The target is a TfoX N-terminal domain-containing protein from Alphaproteobacteria.

Target sequence: MAYDEELTARLRAALEGLVGLVEKRMMGAVCFMVDGNMICGADRAKTGERRFLFRVGKDHQDEALARPGAKLMEMGGRTMSGFIFVDAEDCGDDALRSWVALALDFVGTLPPKTEAKR

Starting nanobody, numbered sequentially along the chain: EVQLVESGGGLVQPGGSLRLSCAASGFTFSKYYMYWVRQAPGKGLEWVATISKGGRIIYYVDSVKGRFTISRDNAKKSLYLQMNSLRAEDTAVYYCARPKGKIPYLDFLEIGLEYRGQGTLVTVSS

Predicted starting complex, target first:
Amino acid sequence: MAYDEELTARLRAALEGLVGLVEKRMMGAVCFMVDGNMICGADRAKTGERRFLFRVGKDHQDEALARPGAKLMEMGGRTMSGFIFVDAEDCGDDALRSWVALALDFVGTLPPKTEAKR
Amino acid sequence: EVQLVESGGGLVQPGGSLRLSCAASGFTFSKYYMYWVRQAPGKGLEWVATISKGGRIIYYVDSVKGRFTISRDNAKKSLYLQMNSLRAEDTAVYYCARPKGKIPYLDFLEIGLEYRGQGTLVTVSS
Repeated sequence: MAYDEELTARLRAALEGLVGLVEKRMMGAVCFMVDGNMICGADRAKTGERRFLFRVGKDHQDEALARPGAKLMEMGGRTMSGFIFVDAEDCGDDALRSWVALALDFVGTLPPKTEAKR
Repeated sequence: EVQLVESGGGLVQPGGSLRLSCAASGFTFSKYYMYWVRQAPGKGLEWVATISKGGRIIYYVDSVKGRFTISRDNAKKSLYLQMNSLRAEDTAVYYCARPKGKIPYLDFLEIGLEYRGQGTLVTVSS
């Protein structure tokens, strides 16, 4: 399995009805996007923990980090401001909907992207 | 005081179209997601559509997808619902609604009654 089908289905359900939603599979992960902008996704940490990723933006970062199981995304030794990992173990369906809503509040402020960029 | 005033309802034949309007006052309209909900005779409230603050994030209930279009004009503090290809089952009182909080995704299925207008009746009949 390249990606977690259960977590993917939970995200898809939380985004049901959203106009223009695109699901993309990437190297061991899934990514949900609108107008070329990432909203959220799911993957597995190197240590095996199943987790969600949410793009909440810098303005929502402090609120996001106060929630259970939230951690800043790190990539190549750098923290990625506005990107939050959440352990799936700490994220029931009500919490998931709240995370998705926070991410969409930020992503809805972004301009559409071209297909050539991510 | 939050005020929402719906208009544009009426009697229309199946396959017809109507455009509903909602005039908002008493709050900063551009800072809130907005909803359309409806109540058919003898039924509870049904969520119809959601639109984000800037109008870019839009949701519809499956039964209206492709037929209804939600939109807003923040400068005019107005919310709209363009209803095309109307069916008898679309007969309902339509309400414009505002969520209690800033980020209401979890709450759109449990919209509180105190943040909606008086409604406008849409009757779809031959």

All structures and binding effects here are computed by a model, not measured.

## Design 1: Arg56→Asn, Ile58→Val

The binder's CDR2 mutations Arg56→Asn and Ile58→Val are predicted to impair binding severely relative to the start. Originally, Arg56 hydrogen-bonds to the backbone of target Leu110, while Ile58 rests against target Val19 and pairs with its backbone. The mutant cannot be placed reliably on the target, so contacts cannot show which mutation is responsible. The start remains the incumbent.

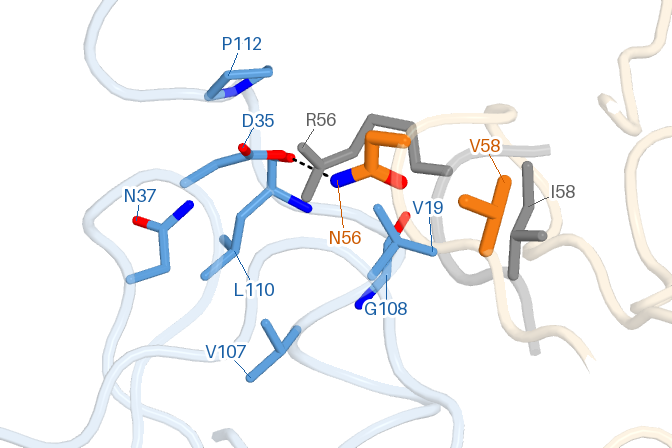
Arg56→Asn and Ile58→Val near target Val19 and Leu110, with old side chains gray, new ones orange and target residues blue. Throughout, dashed lines are the polar contacts of just the one model drawn; some don't hold up in repeat predictions, and the text doesn't count them.

## Design 2: Arg56→Trp, Leu106→Phe

With Arg56→Trp and, in CDR3, Leu106→Phe, the design comes out far behind in the prediction. Tryptophan replaces the arginine that bonds to target Leu110, whereas Leu106 has no consistent contact to lose. The modelled placement is again unreliable, leaving the cause open.

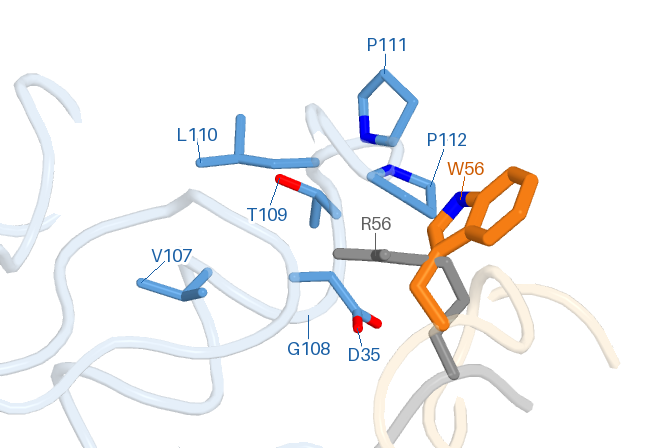
Arg56→Trp beside target Asp35 and the stretch from Val107 to Pro112.

## Design 3: Tyr33→Trp

Tyr33→Trp in CDR1 is predicted to improve binding greatly. Tyrosine only grazes Leu104 and Asp105 on a target helix; tryptophan lies against both and hydrogen-bonds to Asp105. The larger indole probably closes a gap, supplying nonpolar surface and an NH donor together.

Elsewhere, binder Ile57, Tyr59 and Leu106 gain contact with target Val34, Glu16 and Ala101, respectively, while binder Tyr105 leaves target Arg97. This design becomes the incumbent.

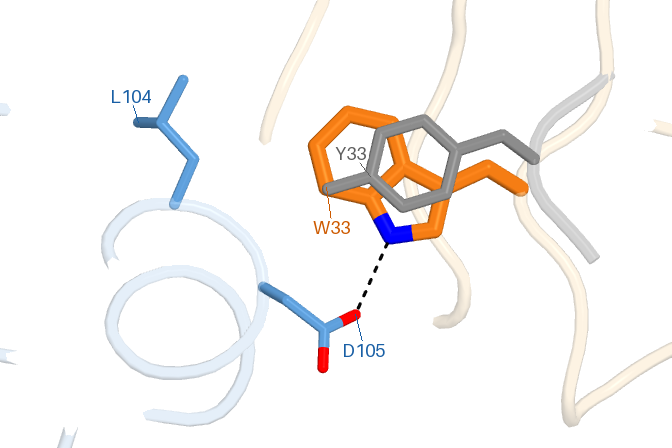
Tyr33→Trp with target Leu104 and Asp105.

## Design 4: Ile58→Tyr

Ile58→Tyr gives a poorer predicted binder than the incumbent. Tyrosine keeps both the backbone hydrogen bond and the packing with target Val19, so the local contacts do not explain the decline. Farther away, binder Leu106 loses touch with target Arg97.

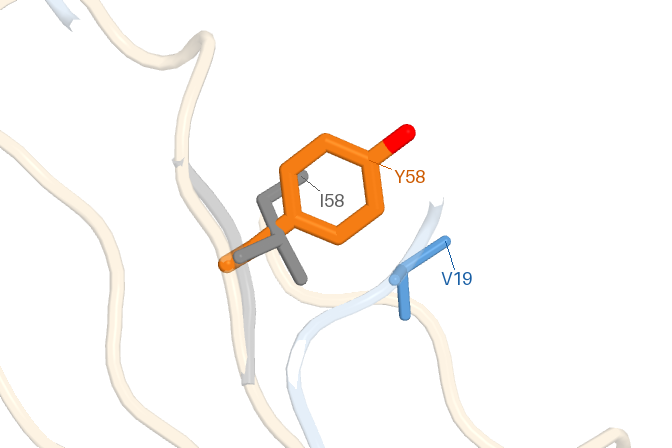
Ile58→Tyr next to target Val19.

## Design 5: Leu106→Phe

On its own, Leu106→Phe is predicted to be harmless, with no real gain. Leucine touches target Arg97, Val100 and Ala101, while phenylalanine retains only Ala101. Shedding those contacts at no apparent cost suggests that they contribute little. The incumbent stands.

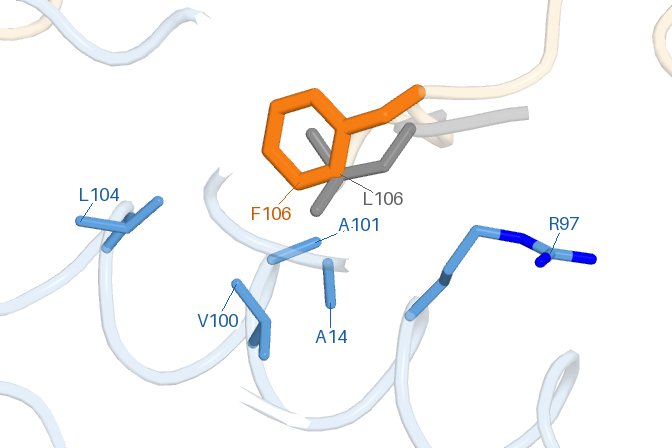
Leu106→Phe among target residues including Arg97, Val100 and Ala101.

## Design 6: Pro104→Lys

In CDR3, Pro104→Lys is predicted to be harmful. Proline sits against target Ala101, which lysine merely brushes. Binder Tyr105 picks up target Arg97 and Ser98, but binder Leu106 loses Arg97 and Ala101. A compact, rigid ring may suit this small nonpolar spot better than a flexible, charged chain, and proline stays.

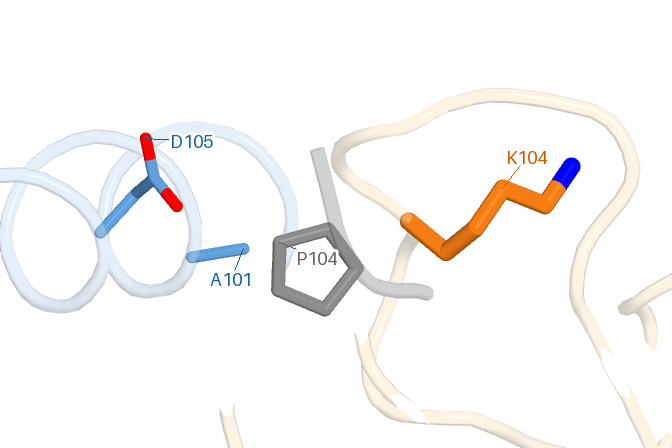
Pro104→Lys near target Ala101 and Asp105.

## Design 7: Ile58→Lys

The Ile58→Lys design comes out behind in the prediction and is dropped. As with tyrosine, the backbone bond and packing with target Val19 survive, while binder Leu106 parts from target Arg97. One reading of both results is that β-branched isoleucine better supports the extended backbone that pairs with the target loop.

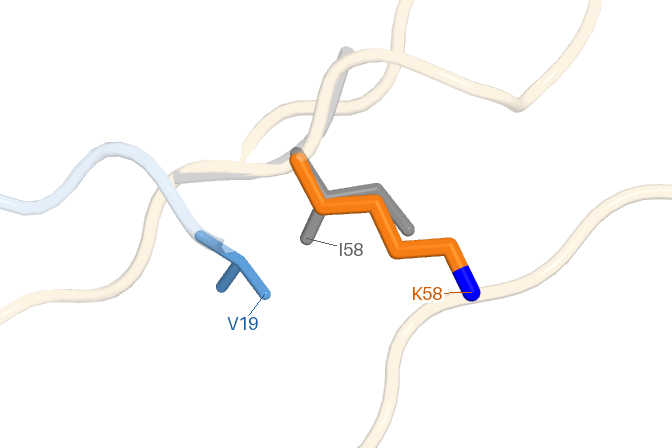
Ile58→Lys alongside target Val19.

## Design 8: Leu106→Gly, Asp107→Gly

Together, Leu106→Gly and Asp107→Gly in CDR3 are predicted to be helpful. Leucine's packing with target Arg97, Val100 and Ala101 gives way to faint contact with Asp94, Arg97 and Ser98. Binder position 107 skims Arg97 before and after. In CDR2, Arg56 gains target Gly108 and Ile57 loses target Val34.

These contacts offer no clear explanation. Glycine may let the loop relax, though neither mutation can be credited alone. Both pass into the new incumbent.

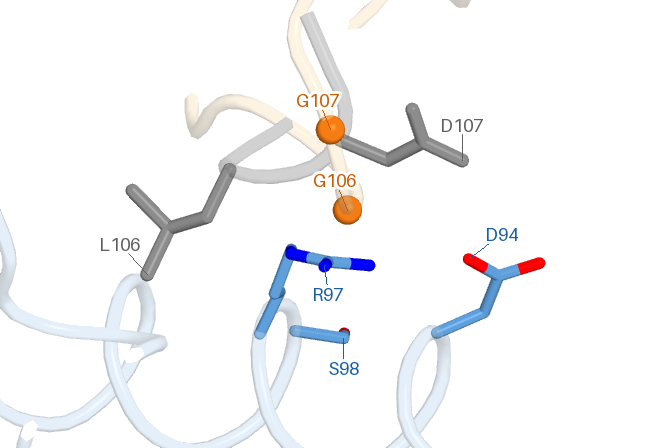
Leu106→Gly and Asp107→Gly near target Asp94, Arg97 and Ser98, with the old binder overlaid on the new pose.

## Design 9: Gly107→Pro

Gly107→Pro comes out about level in the prediction. Proline keeps glycine's marginal contact with target Arg97 and also grazes Ala14. Binder Arg56 adds a hydrogen bond to the backbone of target Gly108, and binder Tyr105 meets target Asp94, without net benefit. Flexibility at position 107 thus seems dispensable, although the incumbent keeps glycine.

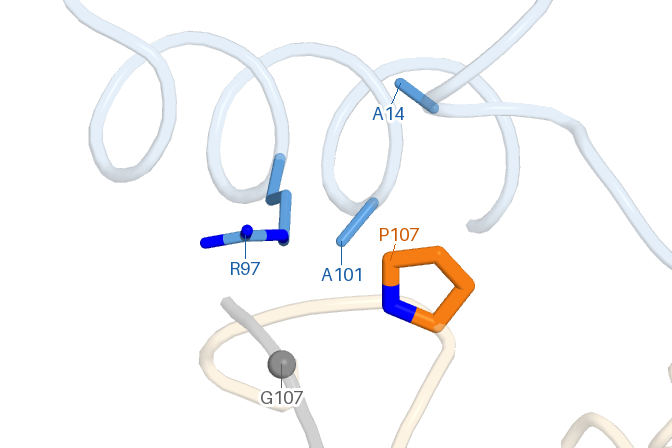
Gly107→Pro near target Ala14, Arg97 and Ala101, with the old binder overlaid on the new pose.

## Design 10: Arg56→Tyr, Gly106→Ser

Combining Arg56→Tyr with Gly106→Ser makes a much poorer predicted binder. In the incumbent, Arg56 forms a salt bridge with target Asp35, bonds to the Leu110 backbone and touches Gly108 and Pro112. Tyrosine lies along target Leu110, Pro111 and Pro112 with neither polar link. Ser106 loses glycine's faint contacts, while binder Ile57 regains target Val34.

The missing polar links are a plausible cause, but serine could also disturb a loop shape that needs glycine. Neither mutation is kept.

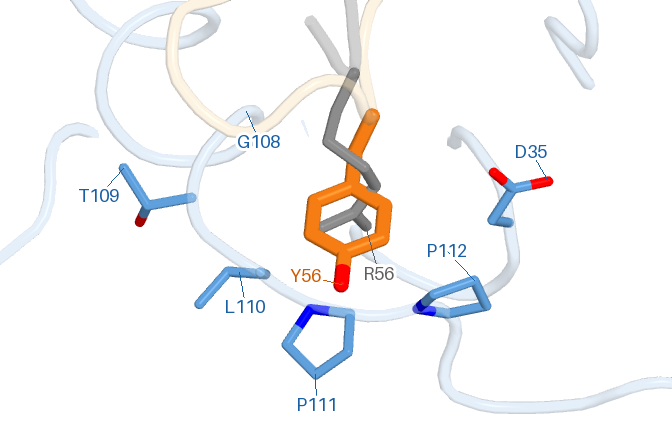
Arg56→Tyr with target Asp35 and Gly108 through Pro112.

## Design 11: Lys53→Ser

Lys53→Ser in CDR2 is predicted to leave binding about the same. Lysine's salt bridge with target Asp105 becomes a glancing contact. The charge pair appears to add little, perhaps because taking charges out of water offsets their attraction. Lysine stays in the incumbent.

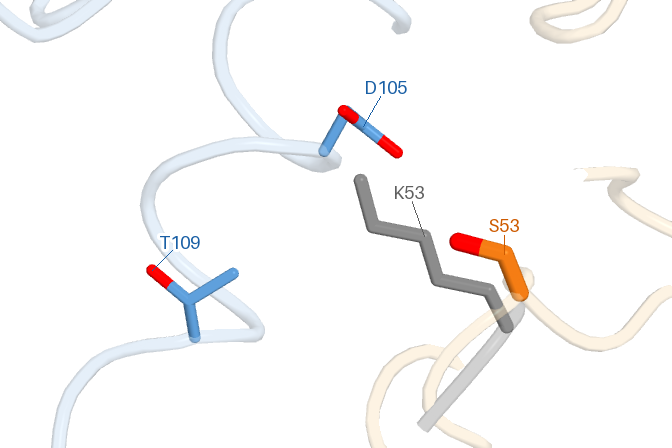
Lys53→Ser beside target Asp105 and Thr109.

## Design 12: Tyr59→Phe

Tyr59→Phe in CDR2 yields a better predicted binder. Both rings nestle against target Leu15, Glu16, Gly17, Leu18 and Leu104, so the leucine-rich site may simply prefer a ring without a polar hydroxyl. Binder Phe108 also gains contact with target Val100, Ala101 and Leu104, while binder Arg56 loses target Gly108. This design takes over as the incumbent.

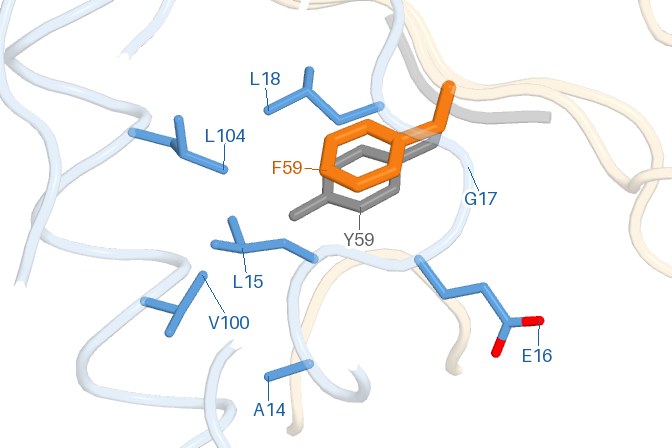
Tyr59→Phe amid target Ala14 through Leu18, Val100 and Leu104.

## Design 13: Lys53→Phe

Lys53→Phe is predicted to impair binding. It trades the salt bridge with target Asp105 for contact with Thr109, and binder Phe108 comes away from the target helix. Since serine gives up the bridge harmlessly, the likelier problem is a bulky nonpolar ring in a polar spot. The incumbent is unchanged.

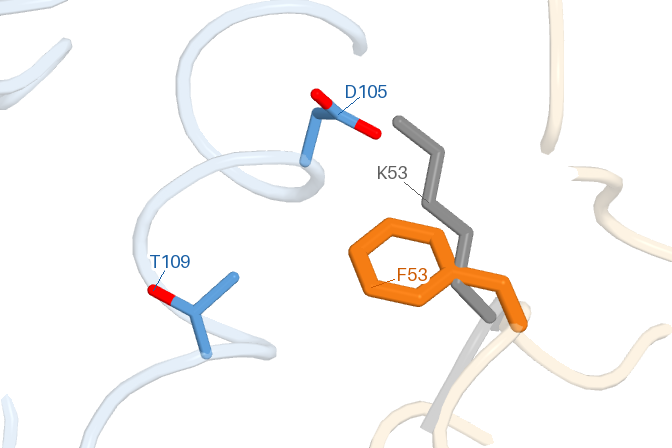
Lys53→Phe with target Asp105 and Thr109.

## Design 14: Phe59→Trp

With Phe59→Trp, the design falls far behind in the prediction. Tryptophan holds on to target Gly17, Leu18 and Leu104 but loses Leu15 and Glu16, and binder Phe108 loses target Val100 and Leu104. The indole is probably too large for a site that accommodates a single ring, and Phe59 remains.

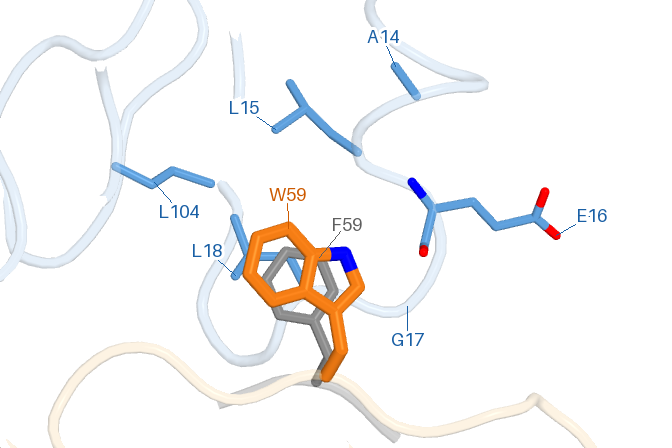
Phe59→Trp near target Ala14 through Leu18 and Leu104.

## Design 15: Arg56→Leu

Arg56→Leu is predicted to be harmless, though no improvement. In this incumbent, arginine's only steady contact is target Pro112; leucine lightly brushes Asp35, Gly108 and Leu110. Arginine therefore seems unnecessary in this background. Binder Phe108 also loses its helix contacts without penalty, which cautions against using them to explain other outcomes. The incumbent retains Arg56.

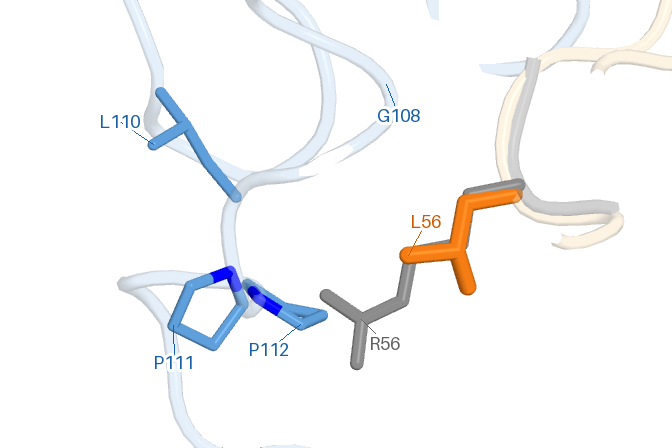
Arg56→Leu beside target Gly108, Leu110, Pro111 and Pro112.

## The resulting design

Design 12 is the best overall and a far better predicted binder than the start. It carries Tyr33→Trp, Tyr59→Phe, Leu106→Gly and Asp107→Gly, and its interface is modelled with confidence.

Final sequence: EVQLVESGGGLVQPGGSLRLSCAASGFTFSKYWMYWVRQAPGKGLEWVATISKGGRIIFYVDSVKGRFTISRDNAKKSLYLQMNSLRAEDTAVYYCARPKGKIPYGGFLEIGLEYRGQGTLVTVSS

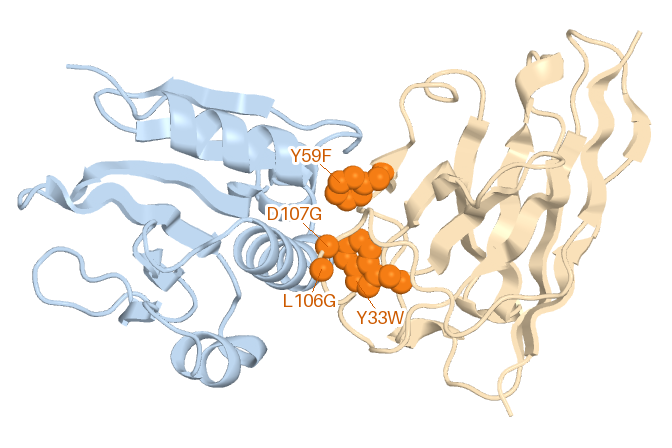
The whole final complex, with the target pale blue, the binder pale orange and side chains that differ from the start as orange spheres.

The predictions favor a binder that covers the target helix around Ala101, Leu104 and Asp105 while pairing with the backbone of the Gly17–Val19 loop. On the helix, binder position 33 does well with tryptophan's broad ring and hydrogen-bond donor, accompanied by nonpolar Ile57 and Ile103. At the loop, binder Ile58 and Tyr60 supply the backbone bonds, with isoleucine preferred at 58 and a plain phenyl ring at 59. In CDR3, the predictions favor keeping Pro104 and pairing glycines at 106 and 107, with proline also tolerated at 107.

Charge seems less important: binder position 53 accepts lysine or serine, and 56 accepts arginine or, in the final background, leucine. The predictions argue against tryptophan at 59, phenylalanine at 53, tyrosine or lysine at 58, and lysine at 104. Asparagine and aromatic residues at 56 also warrant caution, although they appear only alongside other mutations.